Researcher: The target is a DUF3630 domain-containing protein from Campylobacterota, possibly just one domain of it, and the binder is a nanobody.

Target sequence: MSLLIPVDSNRRHEALLTTLDATEYWAFIELNEGQIENCTFYKEKDDINAFIETLIVQNDQEYVWQFQQEDISVLVAPTQRSIDEIVEAFLFSELHELK

Starting nanobody: QVQLVETGGGLVQPGGSLRLSCTASGFTDGIRTERWVRQAPGKGLEWLSGIWVDDGRKTYADSVKGRFTISRDNAKNTLYLQMNSLQPDDTAVYFCAAVTSDDDDDDNYINIKIYWGQGTQVTVSS

Backbone model:
């Protein structure tokens, strides 16, 4: 299971969710049995050579058309900002689908 | 020994109120977040509300927003759920969950540990 998170840092404990336009790095999170198995940062989305299941965005106004064309599901994290907060919310099914 | 104990469940009439409590004990790692989750008969788990222990941020599922209020007494290590305007569809076993992580400084790993209480039954019926 994989999450893609646009963030402002390439350090896992400092990185905070940004809007898509403000992305500095792409955090690629691989989950296995409720644990983060791997957290990798990419400068460009196209450098990711793995299957991306879910994109996390900051709000319902984000423009996500290109991700939807790749059959990537989009969830909104309206209050969660750190990678840890987002992963926890994902595991408890707290995040909602983009409207 | 890590333990979460829910209390406050019971039988209540439609429109009634209940307050659930969840007291945490035995945690050597600090609790970072807590949640209320319920399971109605024959259904899966439904997340209801969450709270960040350090700053008190709160979140709610749309299904309970405006009717349920999460709070925490940090001195008593006790999580609360105030439930108002209860309806038969709120009938479920209610669980609290606590999330810790190791204080390990390894930037490459998160050890998310989730602990669950035993649950308390809430029944809303005439």
């Amino acid at each position: 299971m994989s999450l893609l998170i646009p963030v402002d840092s390439n350090r896992r404990h400092e990185a905070l969710l940004t809007t898509l336009d403000a992305t500095e790095y792409w955090a690629f999170i691989e989950l296995n049995e409720g644990q983060i198995e791997n957290c990798t940062f990419y400068k460009e989305k196209d450098d990711i050579n793995a299957f991306i299941e879910t994109l996390i965005v900051q709000n319902d106004q984000e423009y996500v058309w290109q991700f939807q064309q790749e059959d990537i599901s989009v969830l909104v994290a309206p209050t969660q900002r750190s990678i840890d907060e987002i992963v926890e919310a994902f595991l408890f099914s707290e995040l909602h689908e983009l409207k | 020994q890590v333990q979460l104990v829910e209390t406050g469940g019971g039988l209540v009439q439609p429109g009634g109120s209940l307050r659930l409590s969840c007291t945490a004990s035995g945690f050597t790692d600090g609790i970072r977040t807590e949640r209320w989750v319920r399971q109605a008969p024959g259904k899966g788990l439904e997340w209801l509300s969450g709270i960040w222990v350090d700053d008190g941020r709160k979140t709610y599922a749309d299904s309970v927003k405006g009717r349920f209020t999460i709070s925490r007494d940090n001195a008593k290590n006790t999580l609360y759920l105030q439930m108002n305007s209860l309806q038969p569809d709120d009938t479920a076993v209610y669980f609290c969950a606590a999330v810790t992580s190791d204080d390990d400084d390894d930037d490459n790993y998160i050890n998310i540990k989730i602990y669950w209480g035993q649950g308390t039954q809430v029944t809303v019926s005439s």

How does the starting design sit?

Modeller: All structures and effects on binding described here come from prediction, not experiment. Residues are numbered sequentially along each chain, without an antibody scheme.

The binder's Arg35, Trp47, Ala97, Val99, Ile114 and Trp116 gather around Phe92 on a target helix. Nearby, the target's acidic Glu85, Glu88 and Glu94 form salt bridges and hydrogen bonds, mostly with CDR1 and CDR2. CDR3 also reaches target Arg11, Arg12, His13 and Gln35. Each mutant is compared with the template, meaning the best design so far.

Researcher: What does p.Arg35Tyr do in CDR1?

Modeller: Predicted affinity decreases sharply. Arginine forms salt bridges with target Glu88 and Glu94 and lies against Phe92, whereas the mutant cannot be placed reliably. Losing a positive charge between two carboxylates is a plausible cause.

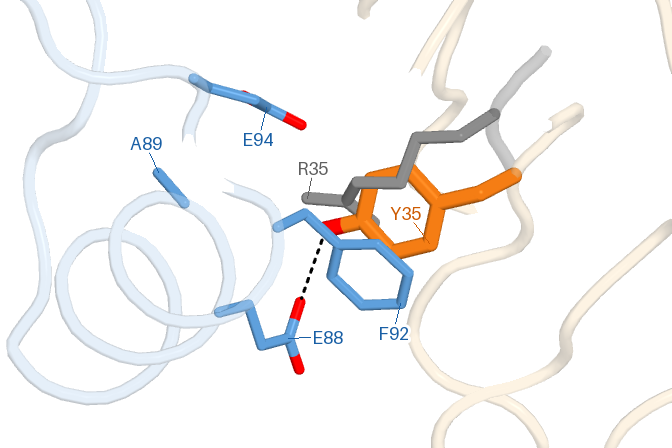
Close-up of p.Arg35Tyr, with the old side chain gray, the new one orange, and target Glu88, Ala89, Phe92 and Glu94 blue. Here and below, any dashes link polar atoms that lie close in one sampled model; the discussion ignores those that don't recur across predictions.

Researcher: And p.Asp106Tyr in CDR3?

Modeller: Predicted affinity is about the same, so the template stays. A backbone hydrogen bond to target His13 gives way to one to Arg12, and such bonds need not depend on a particular side chain.

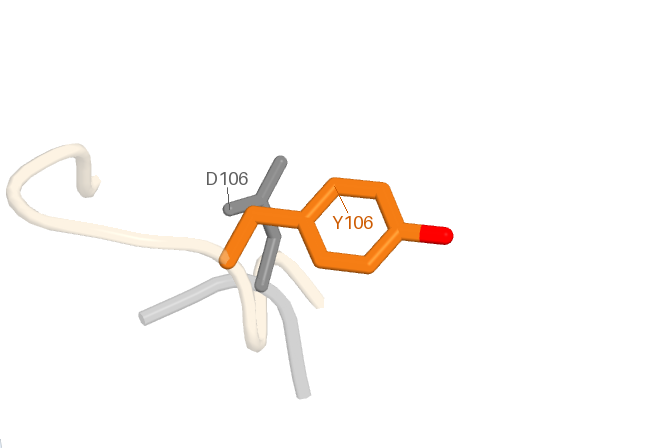
Close-up of p.Asp106Tyr, with no target residue near enough to draw.

Researcher: How does p.Thr33Ser fare in CDR1?

Modeller: It is superior by the score and becomes the template. Serine drops a methyl group but keeps the hydroxyl and the hydrogen bond to target Glu88. Binder Arg32 gains a salt bridge to target Asp84, and binder Asp107 adds contacts with target Arg11 and Arg12, while binder Ile112 loses its backbone bond to target Gln35. The smaller residue may let the loops settle differently.

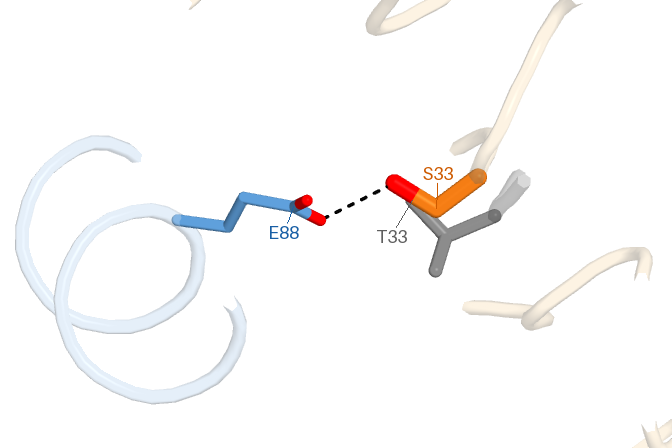
Close-up of p.Thr33Ser with target Glu88.

Researcher: What about p.Ile112Val in CDR3?

Modeller: This mutant is much less likely to bind, by the model. In the template, isoleucine rests against target Val87, Glu88 and Leu91, whereas valine only grazes target Gly34 and Gln35. Binder Asp107 also loses contacts with target Arg11 and Arg12. Valine, one carbon smaller, seems too short to reach the helix.

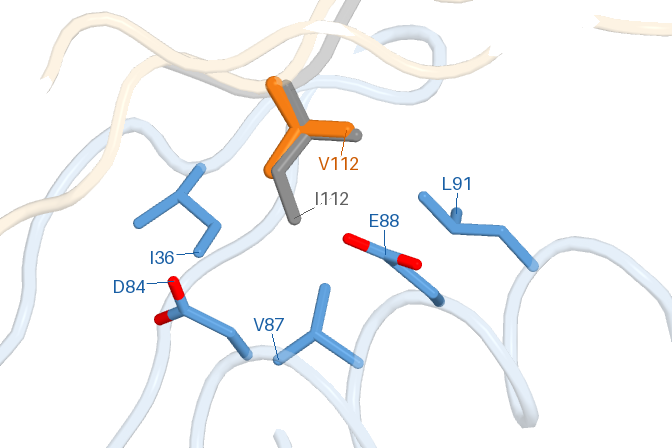
Close-up of p.Ile112Val with target Ile36, Asp84, Val87, Glu88 and Leu91.

Researcher: What happens with p.Asp106Trp?

Modeller: It is expected to reduce affinity. Aspartate only brushes target Arg12 in this template, and tryptophan finds no lasting partner. Neighboring binder Asp107 loses contacts with target Arg11 and Arg12, although binder Asp105 and Ile110 gain others. Since tyrosine is tolerated in the starting design, the larger ring may be disturbing the loop.

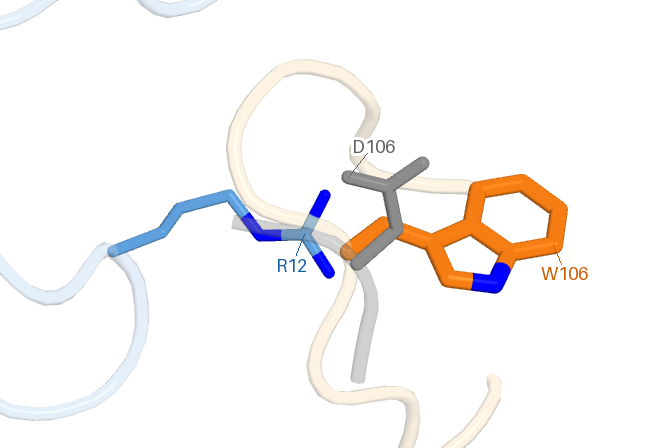
Close-up of p.Asp106Trp with target Arg12.

Researcher: And p.Ile112His?

Modeller: The calculation disfavors it. Histidine makes a backbone hydrogen bond to target Gln35 but gives up isoleucine's packing against Val87, Glu88 and Leu91. Binder Arg32 loses its salt bridge to target Asp84, and binder Asn108 its hydrogen bonds to target Cys39. Together with valine, this suggests the site needs both reach and hydrophobicity.

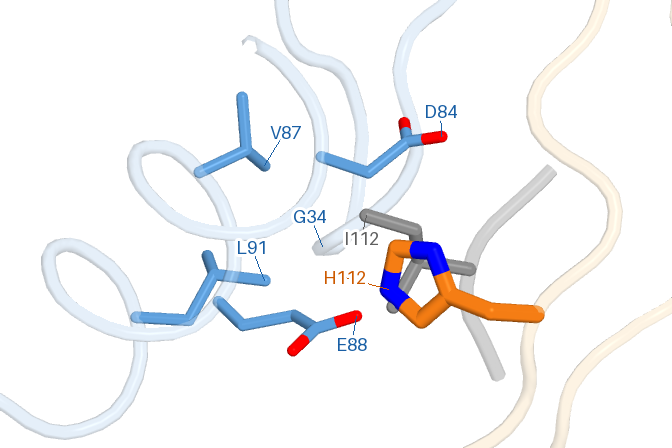
Close-up of p.Ile112His with target Gly34, Asp84, Val87, Glu88 and Leu91.

Researcher: What does p.Val99Gly do in CDR3?

Modeller: Predicted affinity decreases greatly. Valine sits against target Glu88 and Phe92, and with glycine no dependable binding arrangement emerges. Removing the side chain probably leaves a gap and may loosen the base of the loop.

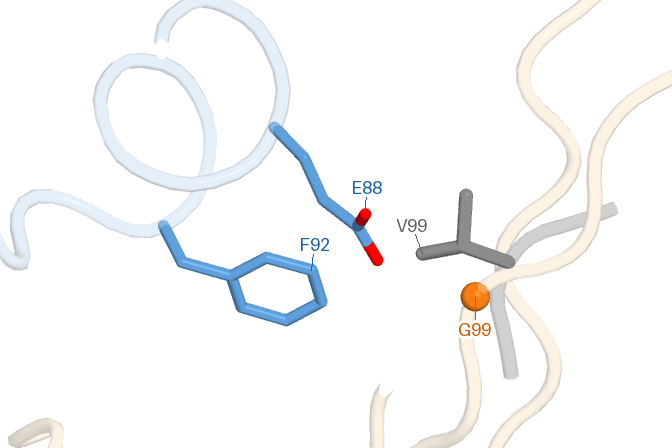
Close-up of p.Val99Gly with target Glu88 and Phe92.

Researcher: How about p.Trp52Tyr in CDR2?

Modeller: Predicted affinity increases, and Tyr52 joins Ser33 in the template. Both rings lie against target Glu85, so that contact does not explain the gain. Binder Ile110 picks up packing with target Ile36 and Asp84, which may help. Against that, binder Arg57 approaches the like-charged target Arg81, binder Arg32 loses its bridge to target Asp84, and binder Asp107 loses contacts with target Arg11 and Arg12.

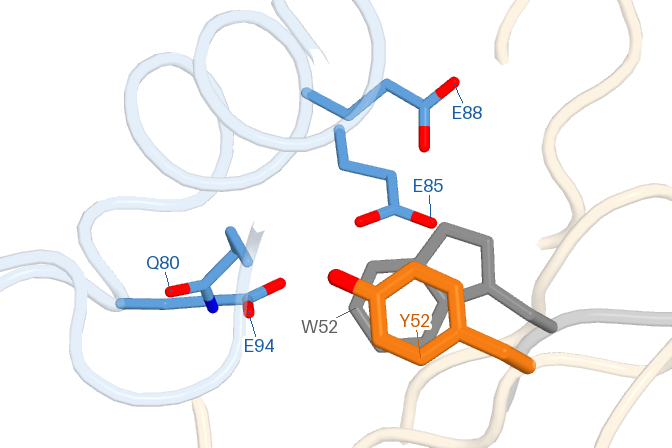
Close-up of p.Trp52Tyr with target Gln80, Glu85, Glu88 and Glu94.

Researcher: What comes of p.Ile110Leu in CDR3?

Modeller: It is roughly level by the score and is not kept. Leucine meets target Arg12, Ile36 and Asp84 just as isoleucine does, consistent with their similar size and hydrophobicity.

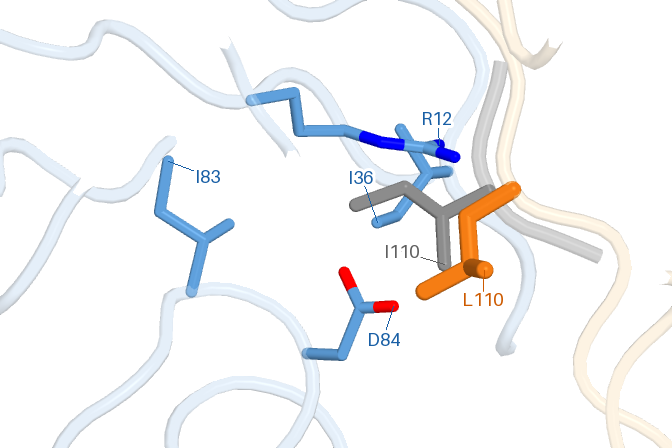
Close-up of p.Ile110Leu with target Arg12, Ile36, Ile83 and Asp84.

Researcher: And p.Tyr109Lys beside it?

Modeller: Predicted affinity hardly moves, so tyrosine stays. The ring's contact with target Glu37 goes, and lysine forms no salt bridge in its place. The backbone hydrogen bond to target Arg12 survives, suggesting the ring itself adds little.

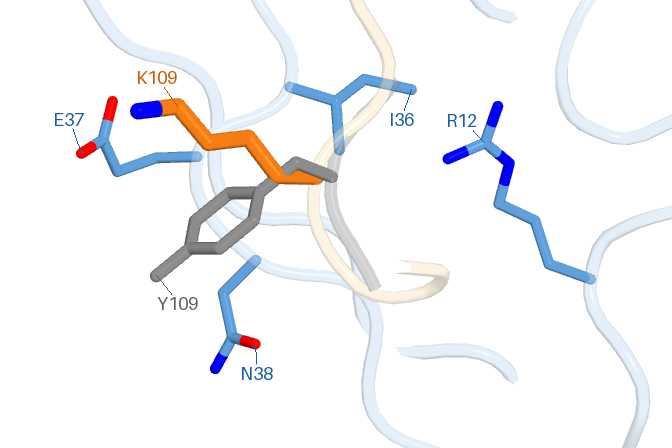
Close-up of p.Tyr109Lys with target Arg12, Ile36, Glu37 and Asn38.

Researcher: What does the CDR3 substitution p.Asp107Glu do?

Modeller: The calculation has no clear preference, and aspartate remains. It only skims target Arg12, while the longer glutamate keeps the charge and skims target Arg12 and Cys39.

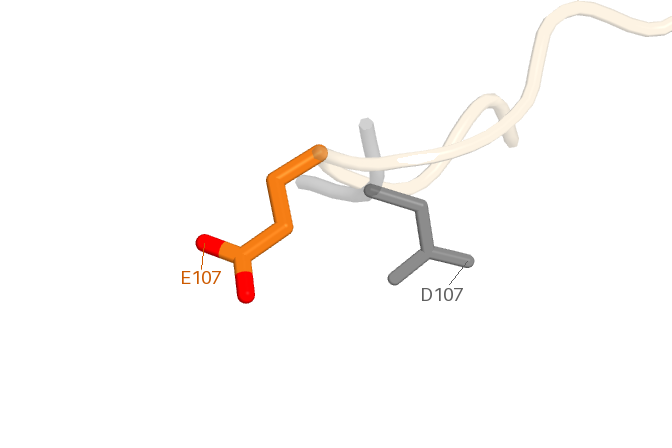
Close-up of p.Asp107Glu, with no target residue near enough to draw.

Researcher: How does p.Arg57Phe fare in CDR2?

Modeller: It is inferior by the score. Arginine forms a salt bridge with target Glu85 and a hydrogen bond to the backbone of Thr79, while phenylalanine holds no consistent contact. Binder Thr59 also parts from target Thr79, and CDR3 packing shifts. Arginine's polar bonds apparently outweigh any repulsion from target Arg81.

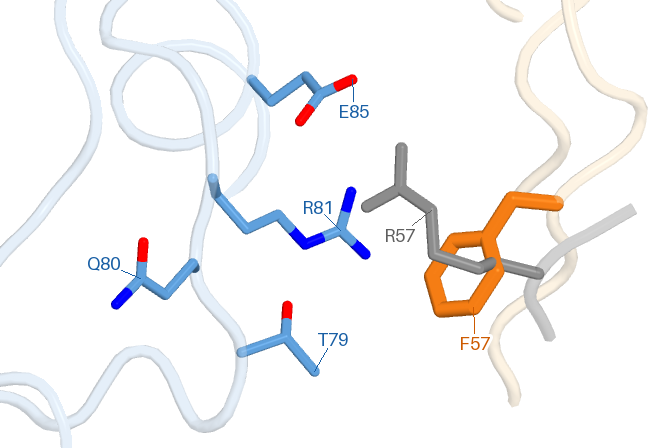
Close-up of p.Arg57Phe with target Thr79, Gln80, Arg81 and Glu85.

Researcher: What about p.Ile110Tyr?

Modeller: This mutant is about as likely to bind, by the model, and is not adopted. Tyrosine keeps the contacts with target Arg12, Ile36 and Asp84, adding packing and a hydrogen bond with Glu88. The new bond may merely repay the cost of displacing water.

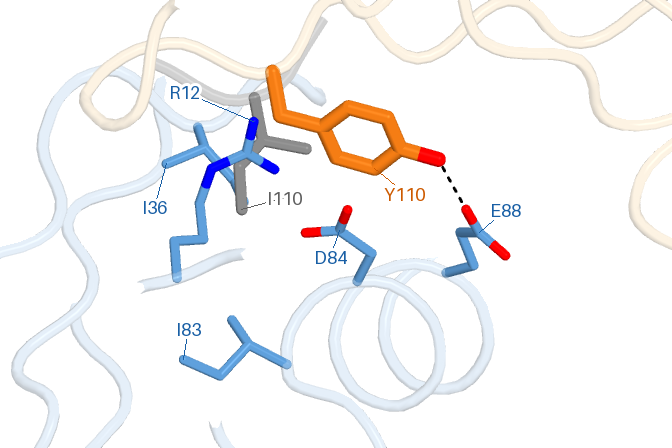
Close-up of p.Ile110Tyr with target Arg12, Ile36, Ile83, Asp84 and Glu88.

Researcher: And p.Ala97Met, at the start of CDR3?

Modeller: It is expected to reduce affinity substantially. Both residues touch target Phe92, but binder Ile112 loses its contact with target Val87, while binder Arg35 gains packing with target Glu94. The long side chain may crowd the pocket and shift the binder on the helix.

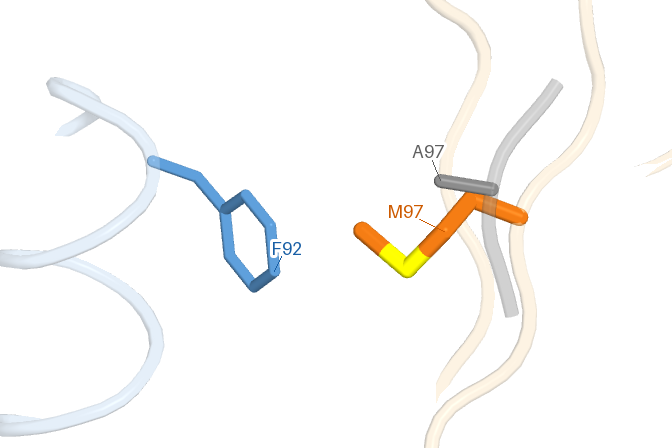
Close-up of p.Ala97Met with target Phe92.

Researcher: What happens with p.Asp104Tyr in CDR3?

Modeller: Predicted affinity is essentially unchanged, and the template stands. Faint contacts with target Arg12 and His13 become a backbone hydrogen bond to His13. Binder Asp107 gains contacts, including a salt bridge to target Arg11, while binder Ile110 leaves target Asp84. This stretch seems able to rearrange with little net effect.

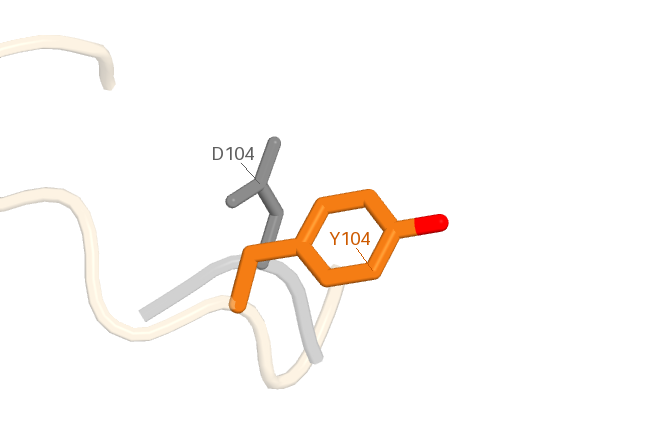
Close-up of p.Asp104Tyr, with no target residue near enough to draw.

Researcher: How about p.Ile114Val, also in CDR3?

Modeller: It is comparable by the score, so isoleucine is retained. Valine still reaches target Phe92, suggesting the extra carbon is dispensable here.

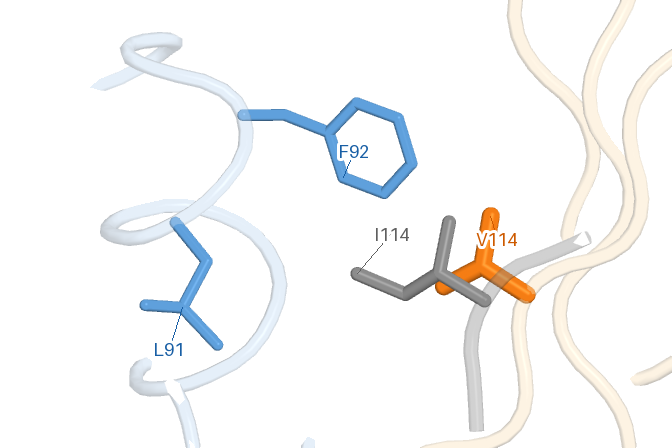
Close-up of p.Ile114Val with target Leu91 and Phe92.

Researcher: What does p.Tyr52Arg do?

Modeller: The calculation strongly disfavors it. Arginine keeps tyrosine's packing against target Glu85 and adds a salt bridge to it, but binder Arg57 and Thr59 both lose their contacts with target Thr79. A second arginine near the same glutamate may displace the rest of CDR2.

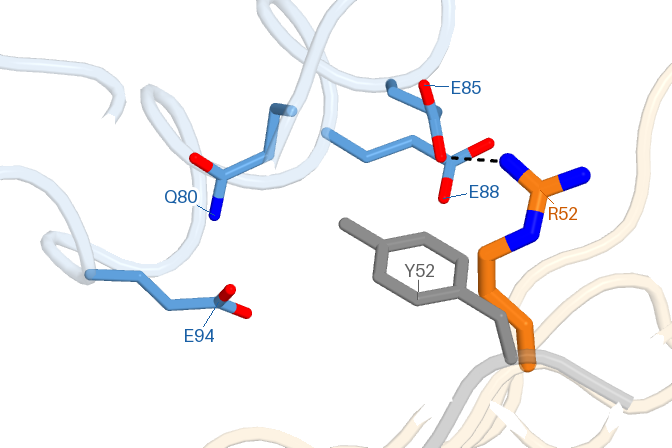
Close-up of p.Tyr52Arg with target Gln80, Glu85, Glu88 and Glu94.

Researcher: And p.Ala97Ile?

Modeller: Predicted affinity decreases. Isoleucine touches target Phe92 as alanine does, but binder Trp116 loses that ring and binder Ile112 loses target Val87. Binder Tyr52 gains a hydrogen bond to target Gln80, while binder Asp54 nears the like-charged target Glu85. As with methionine, crowding is a likely cause.

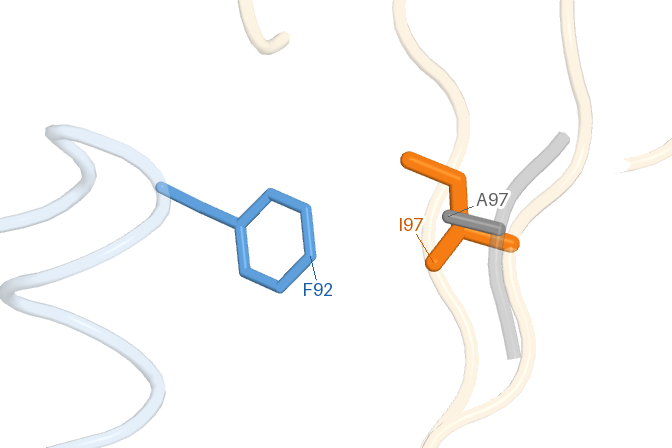
Close-up of p.Ala97Ile with target Phe92.

Researcher: How does p.Tyr52Thr fare?

Modeller: By the model, it is far less likely to bind. Tyrosine leans on target Glu85, whereas threonine makes no persistent contact. Binder Thr59 also loses target Thr79, and binder Tyr109 its backbone bond to target Arg12. Taken with arginine, this points to a need for an aromatic ring.

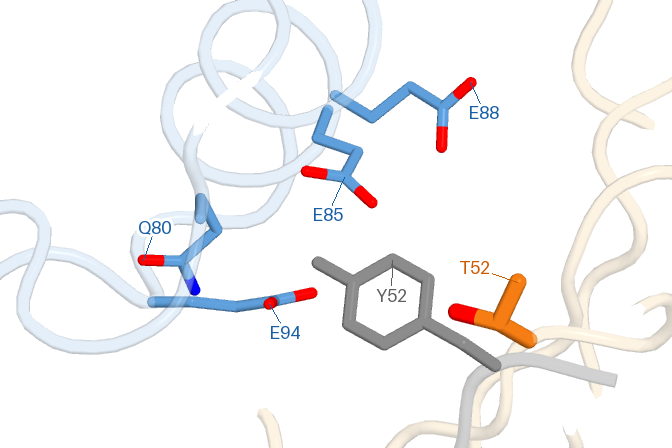
Close-up of p.Tyr52Thr with target Gln80, Glu85, Glu88 and Glu94.

Researcher: Which design is best overall?

Modeller: The one carrying p.Thr33Ser and p.Trp52Tyr. It is far superior to the start by the score, though its predicted interface is only moderately confident.

Final nanobody: QVQLVETGGGLVQPGGSLRLSCTASGFTDGIRSERWVRQAPGKGLEWLSGIYVDDGRKTYADSVKGRFTISRDNAKNTLYLQMNSLQPDDTAVYFCAAVTSDDDDDDNYINIKIYWGQGTQVTVSS

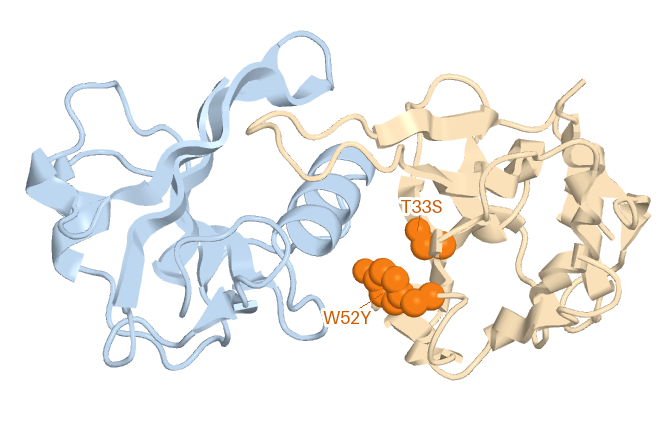
The whole final complex, with the target pale blue, the binder pale orange, and the side chains from p.Thr33Ser and p.Trp52Tyr as orange spheres.

Researcher: So what does this target want from a binder?

Modeller: The predictions favor a snug hydrophobic pocket around target Phe92, flanked by partners for the glutamates. In the binder's pocket, that means small Ala97 and aliphatic Val99 alongside framework Val37, Trp47 and Trp116, with isoleucine or valine at 114. Binder Ile112 extends the packing to target Val87.

For the acidic surface, they favor binder Arg35 between target Glu88 and Glu94, and the small hydroxyl-bearing binder Ser33 at that same Glu88. Facing target Glu85, they favor binder Arg57 and an aromatic residue at 52, tyrosine ahead of tryptophan. Binder positions 104, 107, 109 and 110 tolerate the substitutions tried, without predicted gain.

The changes to avoid in the binder, by these predictions, are aromatic replacements for Arg35 or Arg57, added bulk at 97, glycine at 99, tryptophan at 106, a shorter or polar residue at 112, and loss of the ring at 52, even in exchange for a salt bridge.